The starting design is a nanobody modelled against 2-deoxy-D-gluconate 3-dehydrogenase, where all three of its CDR loops rest on a patch of short helices and connecting loops.

Target sequence: MVPRRRGKIINFCSLLTFQGGLTVPAYAAAKGALGQLTKALSNEWSSANVQVNGIVPGYIATDMNERLLADPVRLRQISERIPAGRWGAPRDFAGPAVFLASAASQYVCGELLVVDGGWMGR

Starting nanobody: QVQLVETGGGLVQPGGSLRLSCTASGFDFEYYFMTWYRQAPGKQRELVAVIGPSDSAKNYTDSVRGRFTISRDNTKNMVYLQMNSLKPEDTAVYYCNVVTGRSWGQGTQVTVSS

Here is the predicted structure of the unmutated complex.
């Protein structure tokens, strides 16, 4: 009899997992596929005690292109539209990652956890 | 209440250097984009530099690129502007702010003159 193993897979998704965006159709298609793959792998592996989930980040400061950083009007417009009133930073994902990687999330299967400061819920 | 205190300005000859400091309070500093602006007499306030929560997310207006460096210390709630190779056209009052800020500190005067 093969013993059950503890396994955790965390896919790093995008807001484009749920939204199409503009001028990025190949990237949006890839991120949509990652959302569906997360669910499909969870269906396949949950009975083997492998939890497959995803994190959907919002706007993260480290992903900004140079031109946006030089455009204070647009930077302010985006920043004010995030309900949390700020952009995400890498440290905002430490807690979610630890939660999804730990025993605390044993019944969390195939979930796309949105960590976006409220962007998608507006 | 957001409070911003700019220091480090002064009179300097062309080619000289200054380091401006900004102490920020009244918000959770480490999570916000911070900016430096400047305003010369009779001119509108203009962006000089921006820095995000991580020090890899920075940019500069073209006229200061390569001469000025923005940095931050989240443990002290401070943002800095190192200004090298100063020119007379850099003469202005310099202000820091949070990117969504609606109020300004008193600024710090930088004067570049022979």
């Amino acid at each position: 009899m093969v013993p059950r193993r503890r396994g955790k897979i965390i896919n790093f998704c995008s807001l484009l997992t749920f939204q199409g965006g503009l001028t990025v159709p190949a990237y949006a298609a890839a991120k949509g596929a990652l959302g569906q793959l997360t669910k499909a792998l969870s269906n396949e592996w949950s009975s083997a005690n492998v939890q497959v989930n995803g994190i959907v980040p919002g706007y993260i400061a480290t992903d900004m292109n140079e031109r946006l950083l030089a455009d204070p009007v647009r930077l302010r417009q985006i920043s004010e539209r995030i309900p949390a009133g700020r952009w995400g930073a890498p440290r905002d994902f430490a807690g979610p990652a630890v939660f999804l990687a730990s025993a605390a999330s044993q019944y969390v299967c195939g979930e796309l956890l949105v960590v976006d400061g409220g962007w998608m819920g507006r | 209440q957001v409070q911003l205190v700019e220091t480090g300005g002064g009179l300097v000859q062309p080619g000289g250097s200054l380091r401006l400091s900004c102490t920020a309070s009244g918000f959770d500093f480490e999570y916000y984009f911070m900016t430096w602006y400047r305003q010369a007499p009779g001119k509108q306030r203009e962006l000089v530099a921006v820095i995000g929560p991580s020090d890899s997310a920075k940019n500069y207006t073209d006229s200061v690129r390569g001469r000025f460096t923005i940095s931050r210390d989240n443990t002290k709630n401070m943002v800095y502007l190192q200004m090298n190779s100063l020119k007379p056209e850099d003469t202005a009052v310099y202000y820091c702010n949070v990117v969504t800020g609606r109020s300004w500190g008193q600024g710090t005067q930088v004067t570049v003159s022979s």

Residues are numbered sequentially along each chain, not by an antibody scheme. Structures and outcomes alike are computed rather than measured, with each effect drawn from a comparison of predicted interfaces.

CDR1 lies against the target's Arg86 and Arg91 and puts its Phe33 into a largely hydrophobic patch formed by target Ala61, Met64, Leu69, Leu75 and Trp87. CDR2 meets target Ala61, Glu66 and Leu69, framework Leu47 covers target Pro72, and CDR3 follows the target helix bearing Leu75, Arg76, Ser79 and Glu80. Each trial mutates the parent, meaning the best design so far.

Trial 1 puts histidine in place of Val99, which packs on target Leu75, and asparagine in place of Gly101, whose backbone hydrogen-bonds to target Arg76. Predicted binding deteriorates. The variant has no reliable pose, perhaps because larger polar side chains crowd CDR3 where it hugs the helix.

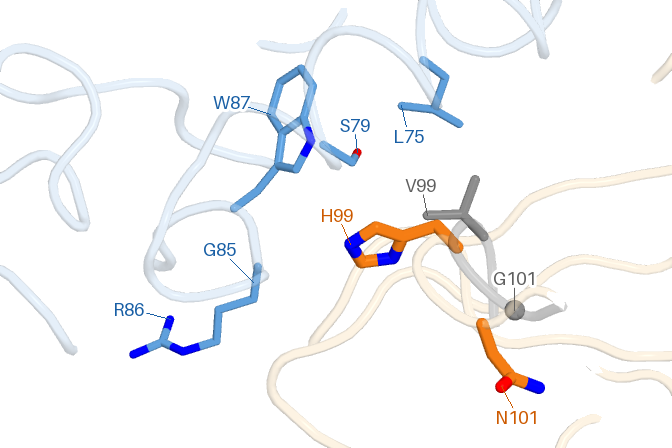
Histidine in place of Val99 and asparagine in place of Gly101 near target Leu75, Ser79 and Trp87, with old side chains gray, new ones orange and target residues blue. In every panel, a dashed line is a polar contact in that particular model; only those that persist from model to model count as bonds in the text.

Trial 2 puts isoleucine in place of Tyr31, which lies on target Arg86 and Arg91, and aspartate in place of Thr100, which touches target Arg76, Ser79 and Glu80. The prediction is worse than for the parent. No dependable placement emerges. Isoleucine lacks a flat face for the arginines and aspartate may repel Glu80, so either could be responsible.

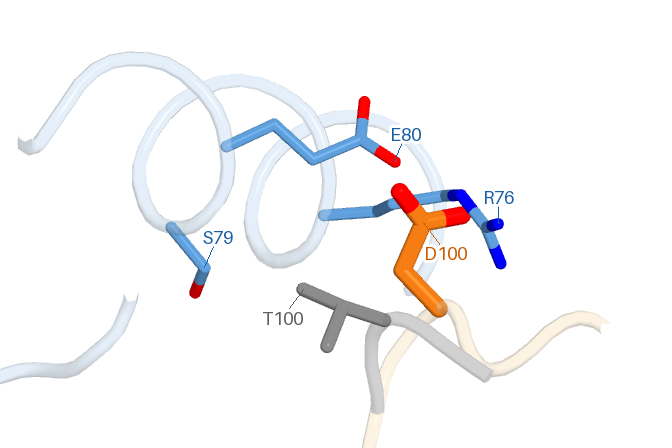
Aspartate in place of Thr100, overlaid on the parent's pose, with target Arg76, Ser79 and Glu80.

Trial 3 puts asparagine in place of Tyr32, which packs on target Arg86, and leucine in place of Ala57, which grazes target Ala61 and Leu69. The variant is a better predicted binder and becomes the parent. Asn32 only brushes target Gly85, while Leu57 packs on target Ala61 and Thr62. The added nonpolar contact may explain the gain, though neither mutation is tested alone.

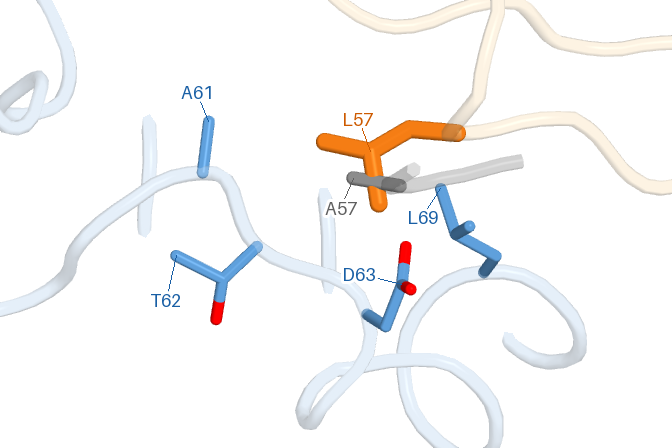
Leucine in place of Ala57, with target Ala61, Thr62 and Leu69.

Trial 4 puts tryptophan in place of Tyr31 and lysine in place of Thr100. The tyrosine packs on target Arg86 and Arg91 and hydrogen-bonds to the latter, and the threonine rests on target Ser79 and Glu80. Predicted binding improves, and both mutations are kept.

Trp31 spreads across target Ala61, Arg86, Ala89, Pro90 and Arg91, and its backbone hydrogen-bonds to that of target Trp87. Lys100 retains the threonine's packing and bonds to the backbone of target Gly85. Elsewhere, binder Asp28 gains a salt bridge with Arg86, and binder Asn32 also bonds to the Gly85 backbone. The larger ring may seat all of CDR1 more closely.

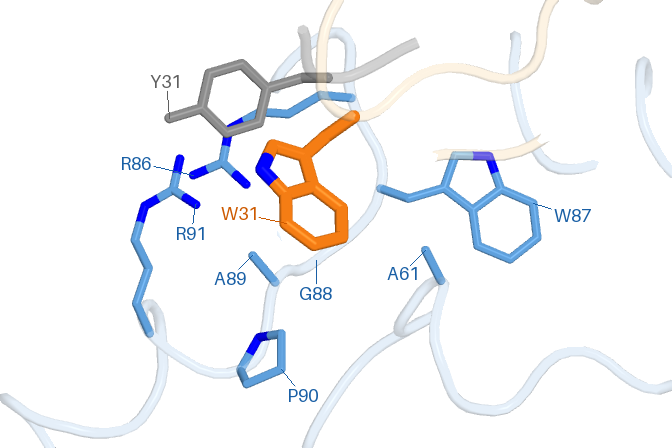
Tryptophan in place of Tyr31, with target Ala61, Arg86, Trp87, Pro90 and Arg91.

Trial 5 puts leucine in place of Trp31, with its broad contact on the target, and threonine in place of Asn59, which packs on target Leu69. Against the parent, the computed result is worse. Thr59 touches target Leu69 and Ala70, but Leu31 holds only target Arg86, and binder Asp28 and Asn32 lose their bonds. Leucine is probably too small to stand in for the indole ring.

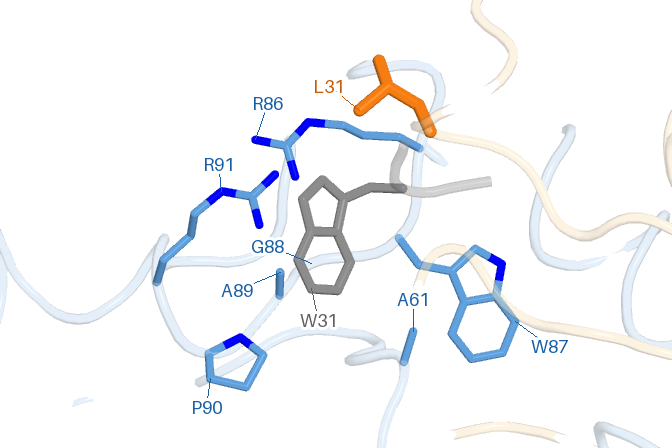
Leucine in place of Trp31, with target Arg86, Trp87, Pro90 and Arg91.

Trial 6 puts tyrosine in place of Val99, which contacts target Leu75 and Arg76, and tryptophan in place of Lys100, which contacts target Ser79, Glu80 and Gly85. The variant is expected to be a far worse binder than the parent. Its position on the target is uncertain. Adjacent aromatic rings may not fit against the helix, and tryptophan also removes a positive charge near Glu80.

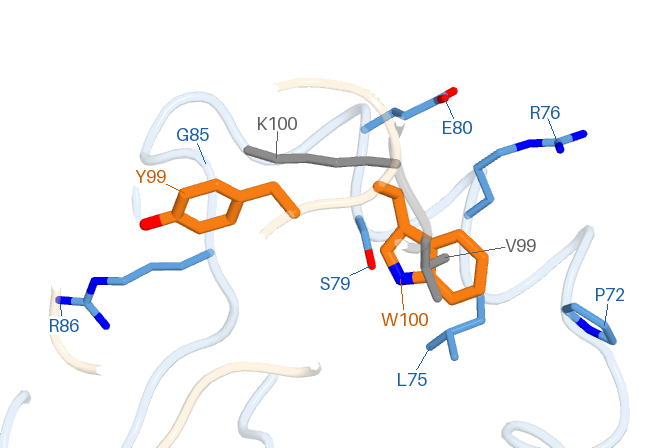
Tyrosine in place of Val99 and tryptophan in place of Lys100, with target Leu75, Arg76, Ser79 and Glu80.

Trial 7 puts tyrosine in place of Phe33, which packs on target Met64, Leu69, Leu75 and Trp87, and glutamate in place of Leu57, now resting on target Leu69. Predicted binding deteriorates sharply, and no credible pose remains. The added hydroxyl may lack room, or the glutamate may suffer from losing nonpolar contact and lying near target Glu66.

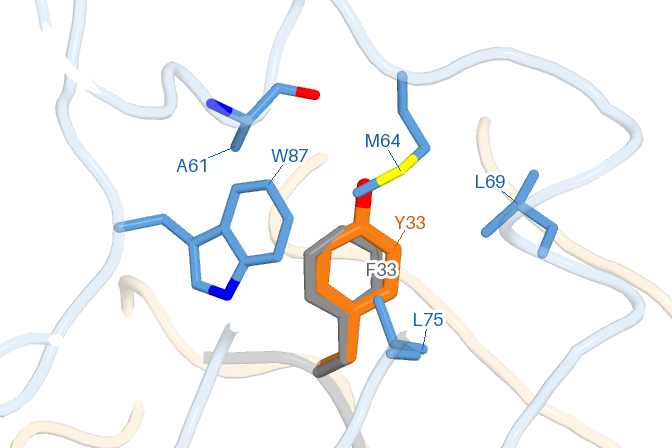
Tyrosine in place of Phe33, overlaid on the parent's pose, with target Met64, Leu69, Leu75 and Trp87.

Trial 8 puts tyrosine in place of Trp31, which spans target Ala61 and the Arg86 to Arg91 stretch, and threonine in place of Ser56, which has no lasting target contact. The prediction falls below the parent's. Thr56 also stays clear of the target. Tyr31 recovers its earlier contacts with the target arginines, but the backbone bond to target Trp87 disappears, as do the bonds from binder Asp28 and Asn32. This points to tryptophan as the support for that network.

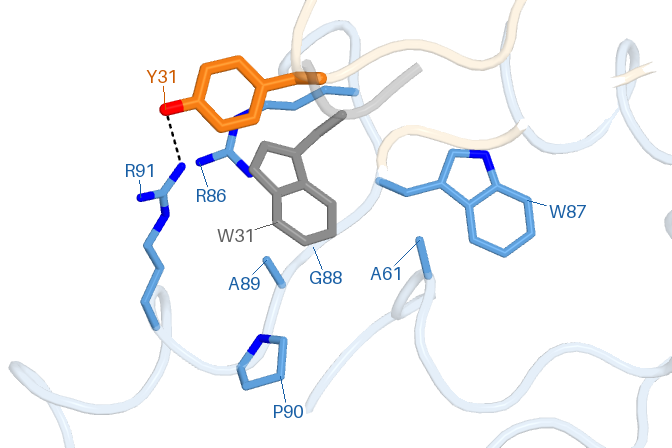
Tyrosine in place of Trp31, with target Ala61, Arg86, Trp87 and Arg91.

Trial 9 puts leucine in place of Asp28, the salt-bridge partner of target Arg86, and alanine in place of Pro53, which packs on target Ala61. The variant is a much poorer predicted binder. It cannot be placed with confidence. Leucine cannot pair with the arginine's charge and alanine offers less surface, and both losses may contribute.

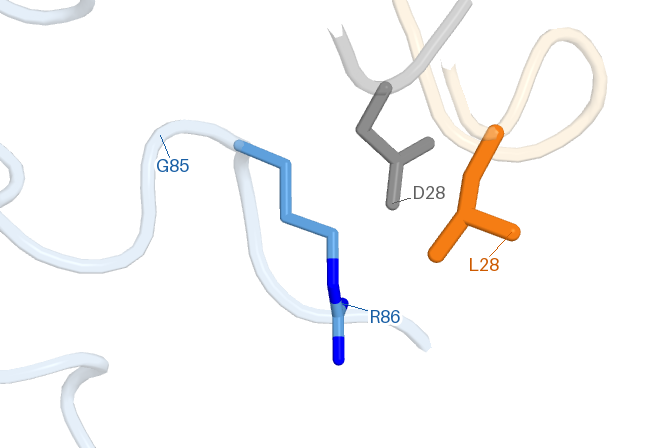
Leucine in place of Asp28, with target Gly85 and Arg86.

Trial 10 puts isoleucine in place of Asn32, which bonds to the backbone of target Gly85, and leucine in place of Phe33 in the target's hydrophobic patch. Modelled binding declines steeply, leaving no trustworthy pose. Isoleucine has no side-chain hydrogen-bonding group, a plausible cause, although the leucine's share is unknown.

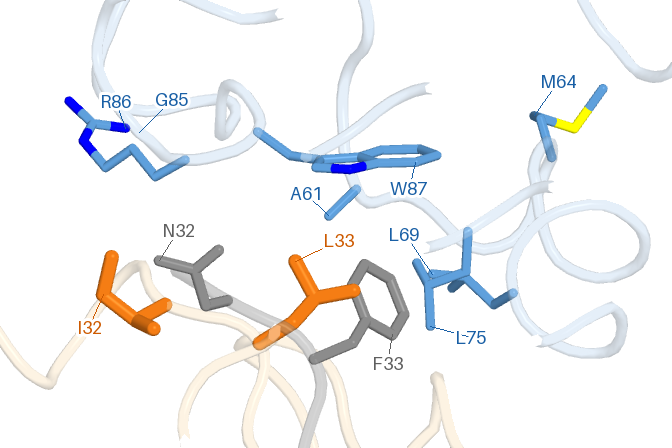
Isoleucine in place of Asn32 and leucine in place of Phe33, with target Met64, Leu75, Gly85 and Trp87.

Trial 11 puts tyrosine in place of Trp31, again at the target's Arg86 to Arg91 stretch, and asparagine in place of Arg102, which forms a salt bridge with target Glu80 but sits near the like charge of target Arg76. The computed outcome is far worse than the parent's. Asn102 hydrogen-bonds to Arg76, Tyr31 keeps only Arg86, and the bonds from binder Asp28 and Asn32 vanish again. The larger drop than in trial 8 suggests that the new hydrogen bond does not make up for the arginine.

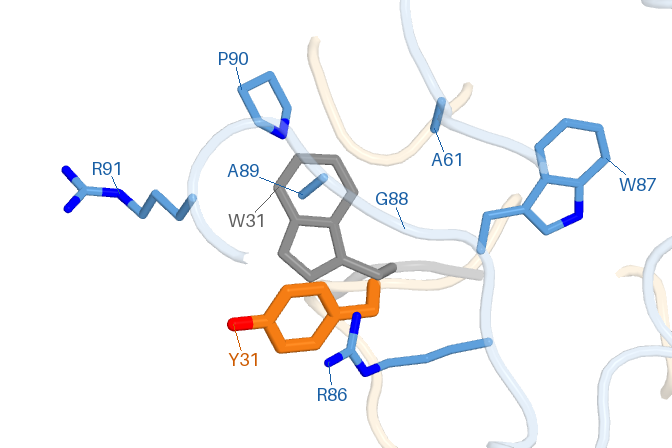
Tyrosine in place of Trp31, with target Arg86, Ala89, Pro90 and Arg91.

Trial 12 puts glutamate in place of Asp28, which pairs with target Arg86, and arginine in place of Pro53, which touches target Ala61. The variant is predicted to bind far less well than the parent. No reliable pose is found. Glutamate keeps the charge but may overreach, while arginine brings a charge to a mostly nonpolar spot.

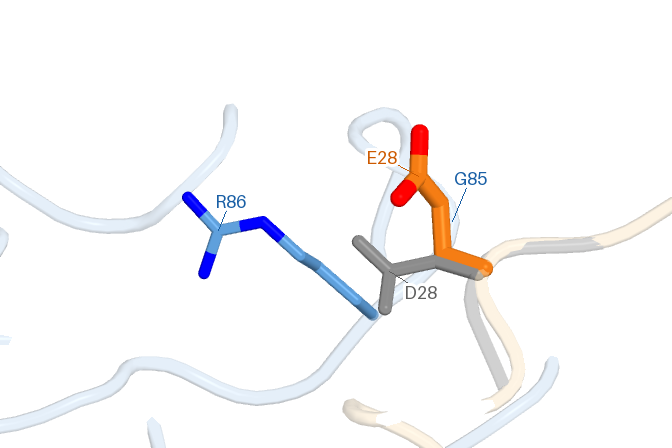
Glutamate in place of Asp28, overlaid on the parent's pose, with target Gly85 and Arg86.

Trial 13 puts glutamate in place of Phe33, which packs on target Met64, Leu69, Leu75 and Trp87, and phenylalanine in place of Pro53, beside target Ala61. Predicted binding improves, making this the new parent.

Glu33 still packs on Met64, Leu75 and Trp87, and it hydrogen-bonds to target Ser79 and Trp87. Phe53 covers Ala61, Met64 and Trp87. Binder Leu57 gains contact with target Asn65, and binder Lys100 packs on target Gly85. The hydrophobic patch thus appears to accept an aromatic ring from CDR2 instead of CDR1, though the two mutations cannot be credited separately.

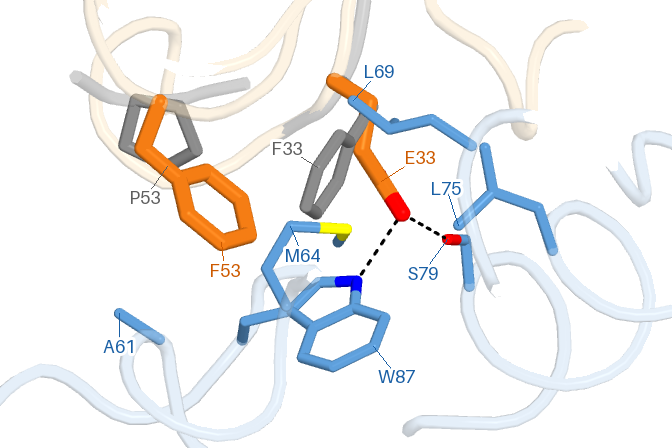
Glutamate in place of Phe33 and phenylalanine in place of Pro53, with target Ala61, Met64, Ser79 and Trp87.

Trial 14 puts tryptophan in place of Leu57, now on target Met64 and Asn65, and leucine in place of Arg102, which lies between target Arg76 and Glu80. The prediction is far worse than for the parent, and the binder's placement becomes doubtful. Tryptophan may be too bulky here, and leucine gives up the salt bridge with Glu80.

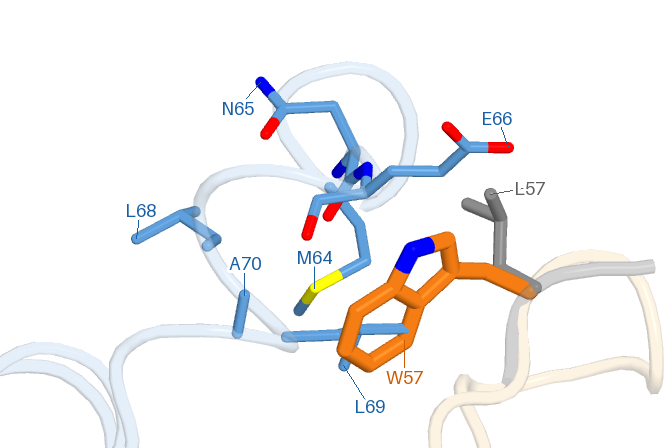
Tryptophan in place of Leu57, overlaid on the parent's pose, with target Met64, Asn65, Glu66 and Leu69.

Trial 15 puts proline in place of Asp28, the partner of target Arg86, and arginine in place of Gly52, which lightly touches target Leu69. The variant is a far weaker predicted binder. It has no convincing pose. Proline removes the salt bridge and constrains the backbone, and arginine may not fit a space that held no side chain.

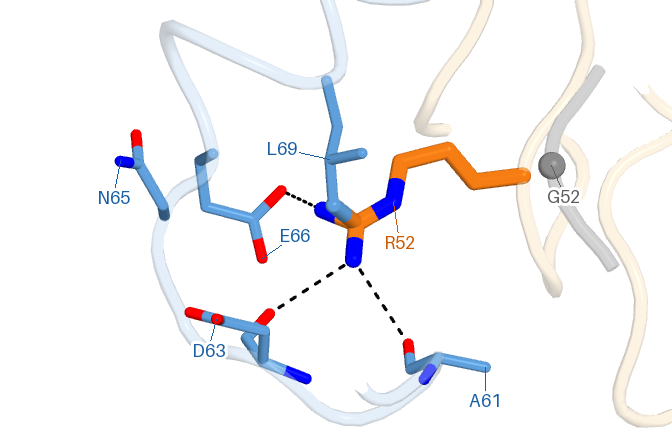
Arginine in place of Gly52, with target Ala61, Asn65, Glu66 and Leu69.

Trial 16 puts proline in place of Glu33, which packs on target Met64, Leu75 and Trp87 and hydrogen-bonds to target Ser79 and Trp87. Predicted binding improves, and this lone mutation is retained. Pro33 packs only on Met64 and Leu75, so the contacts do not explain the gain. Proline may spare the cost of burying a charge, or it may stiffen CDR1.

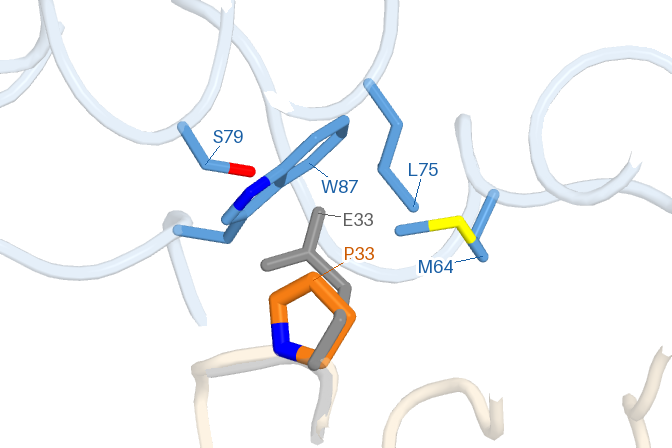
Proline in place of Glu33, with target Met64, Leu75, Ser79 and Trp87.

The trial 16 variant is the best design overall, with a confidently modelled interface and far better predicted binding than the start. It carries Trp31, Asn32, Pro33, Phe53, Leu57 and Lys100.

Final nanobody: QVQLVETGGGLVQPGGSLRLSCTASGFDFEWNPMTWYRQAPGKQRELVAVIGFSDSLKNYTDSVRGRFTISRDNTKNMVYLQMNSLKPEDTAVYYCNVVKGRSWGQGTQVTVSS

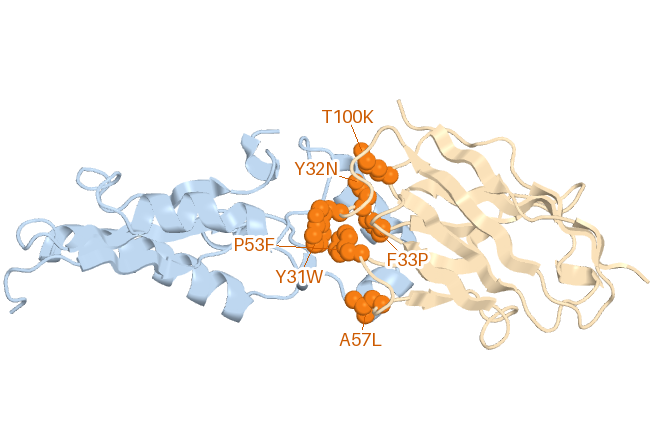
The final complex, with the target pale blue, the binder pale orange and side chains that differ from the start as orange spheres.

On this target, the predictions favor tryptophan at binder position 31, lying across the target's Arg86 to Arg91 stretch, flanked by Asp28 to pair with Arg86 and Asn32 to bond to the Gly85 backbone. Over the target's hydrophobic patch, they favor an aromatic ring at binder position 53, a compact proline at 33 and leucine at 57. Along the target helix from Leu75 to Glu80, they favor a small Val99 and Gly101, with Lys100 reaching toward target Gly85. Binder Arg102 also seems worth keeping, although its salt bridge is absent from the final model.

The predictions argue against smaller residues at binder position 31, replacing Asp28 or Arg102, extra bulk at 52, 99 or 101, and acidic or very large side chains at 57 and 100. Most of these cautions rest on paired mutations, so the firmest preferences are tryptophan at 31 and, with Phe53 present, proline over glutamate at 33.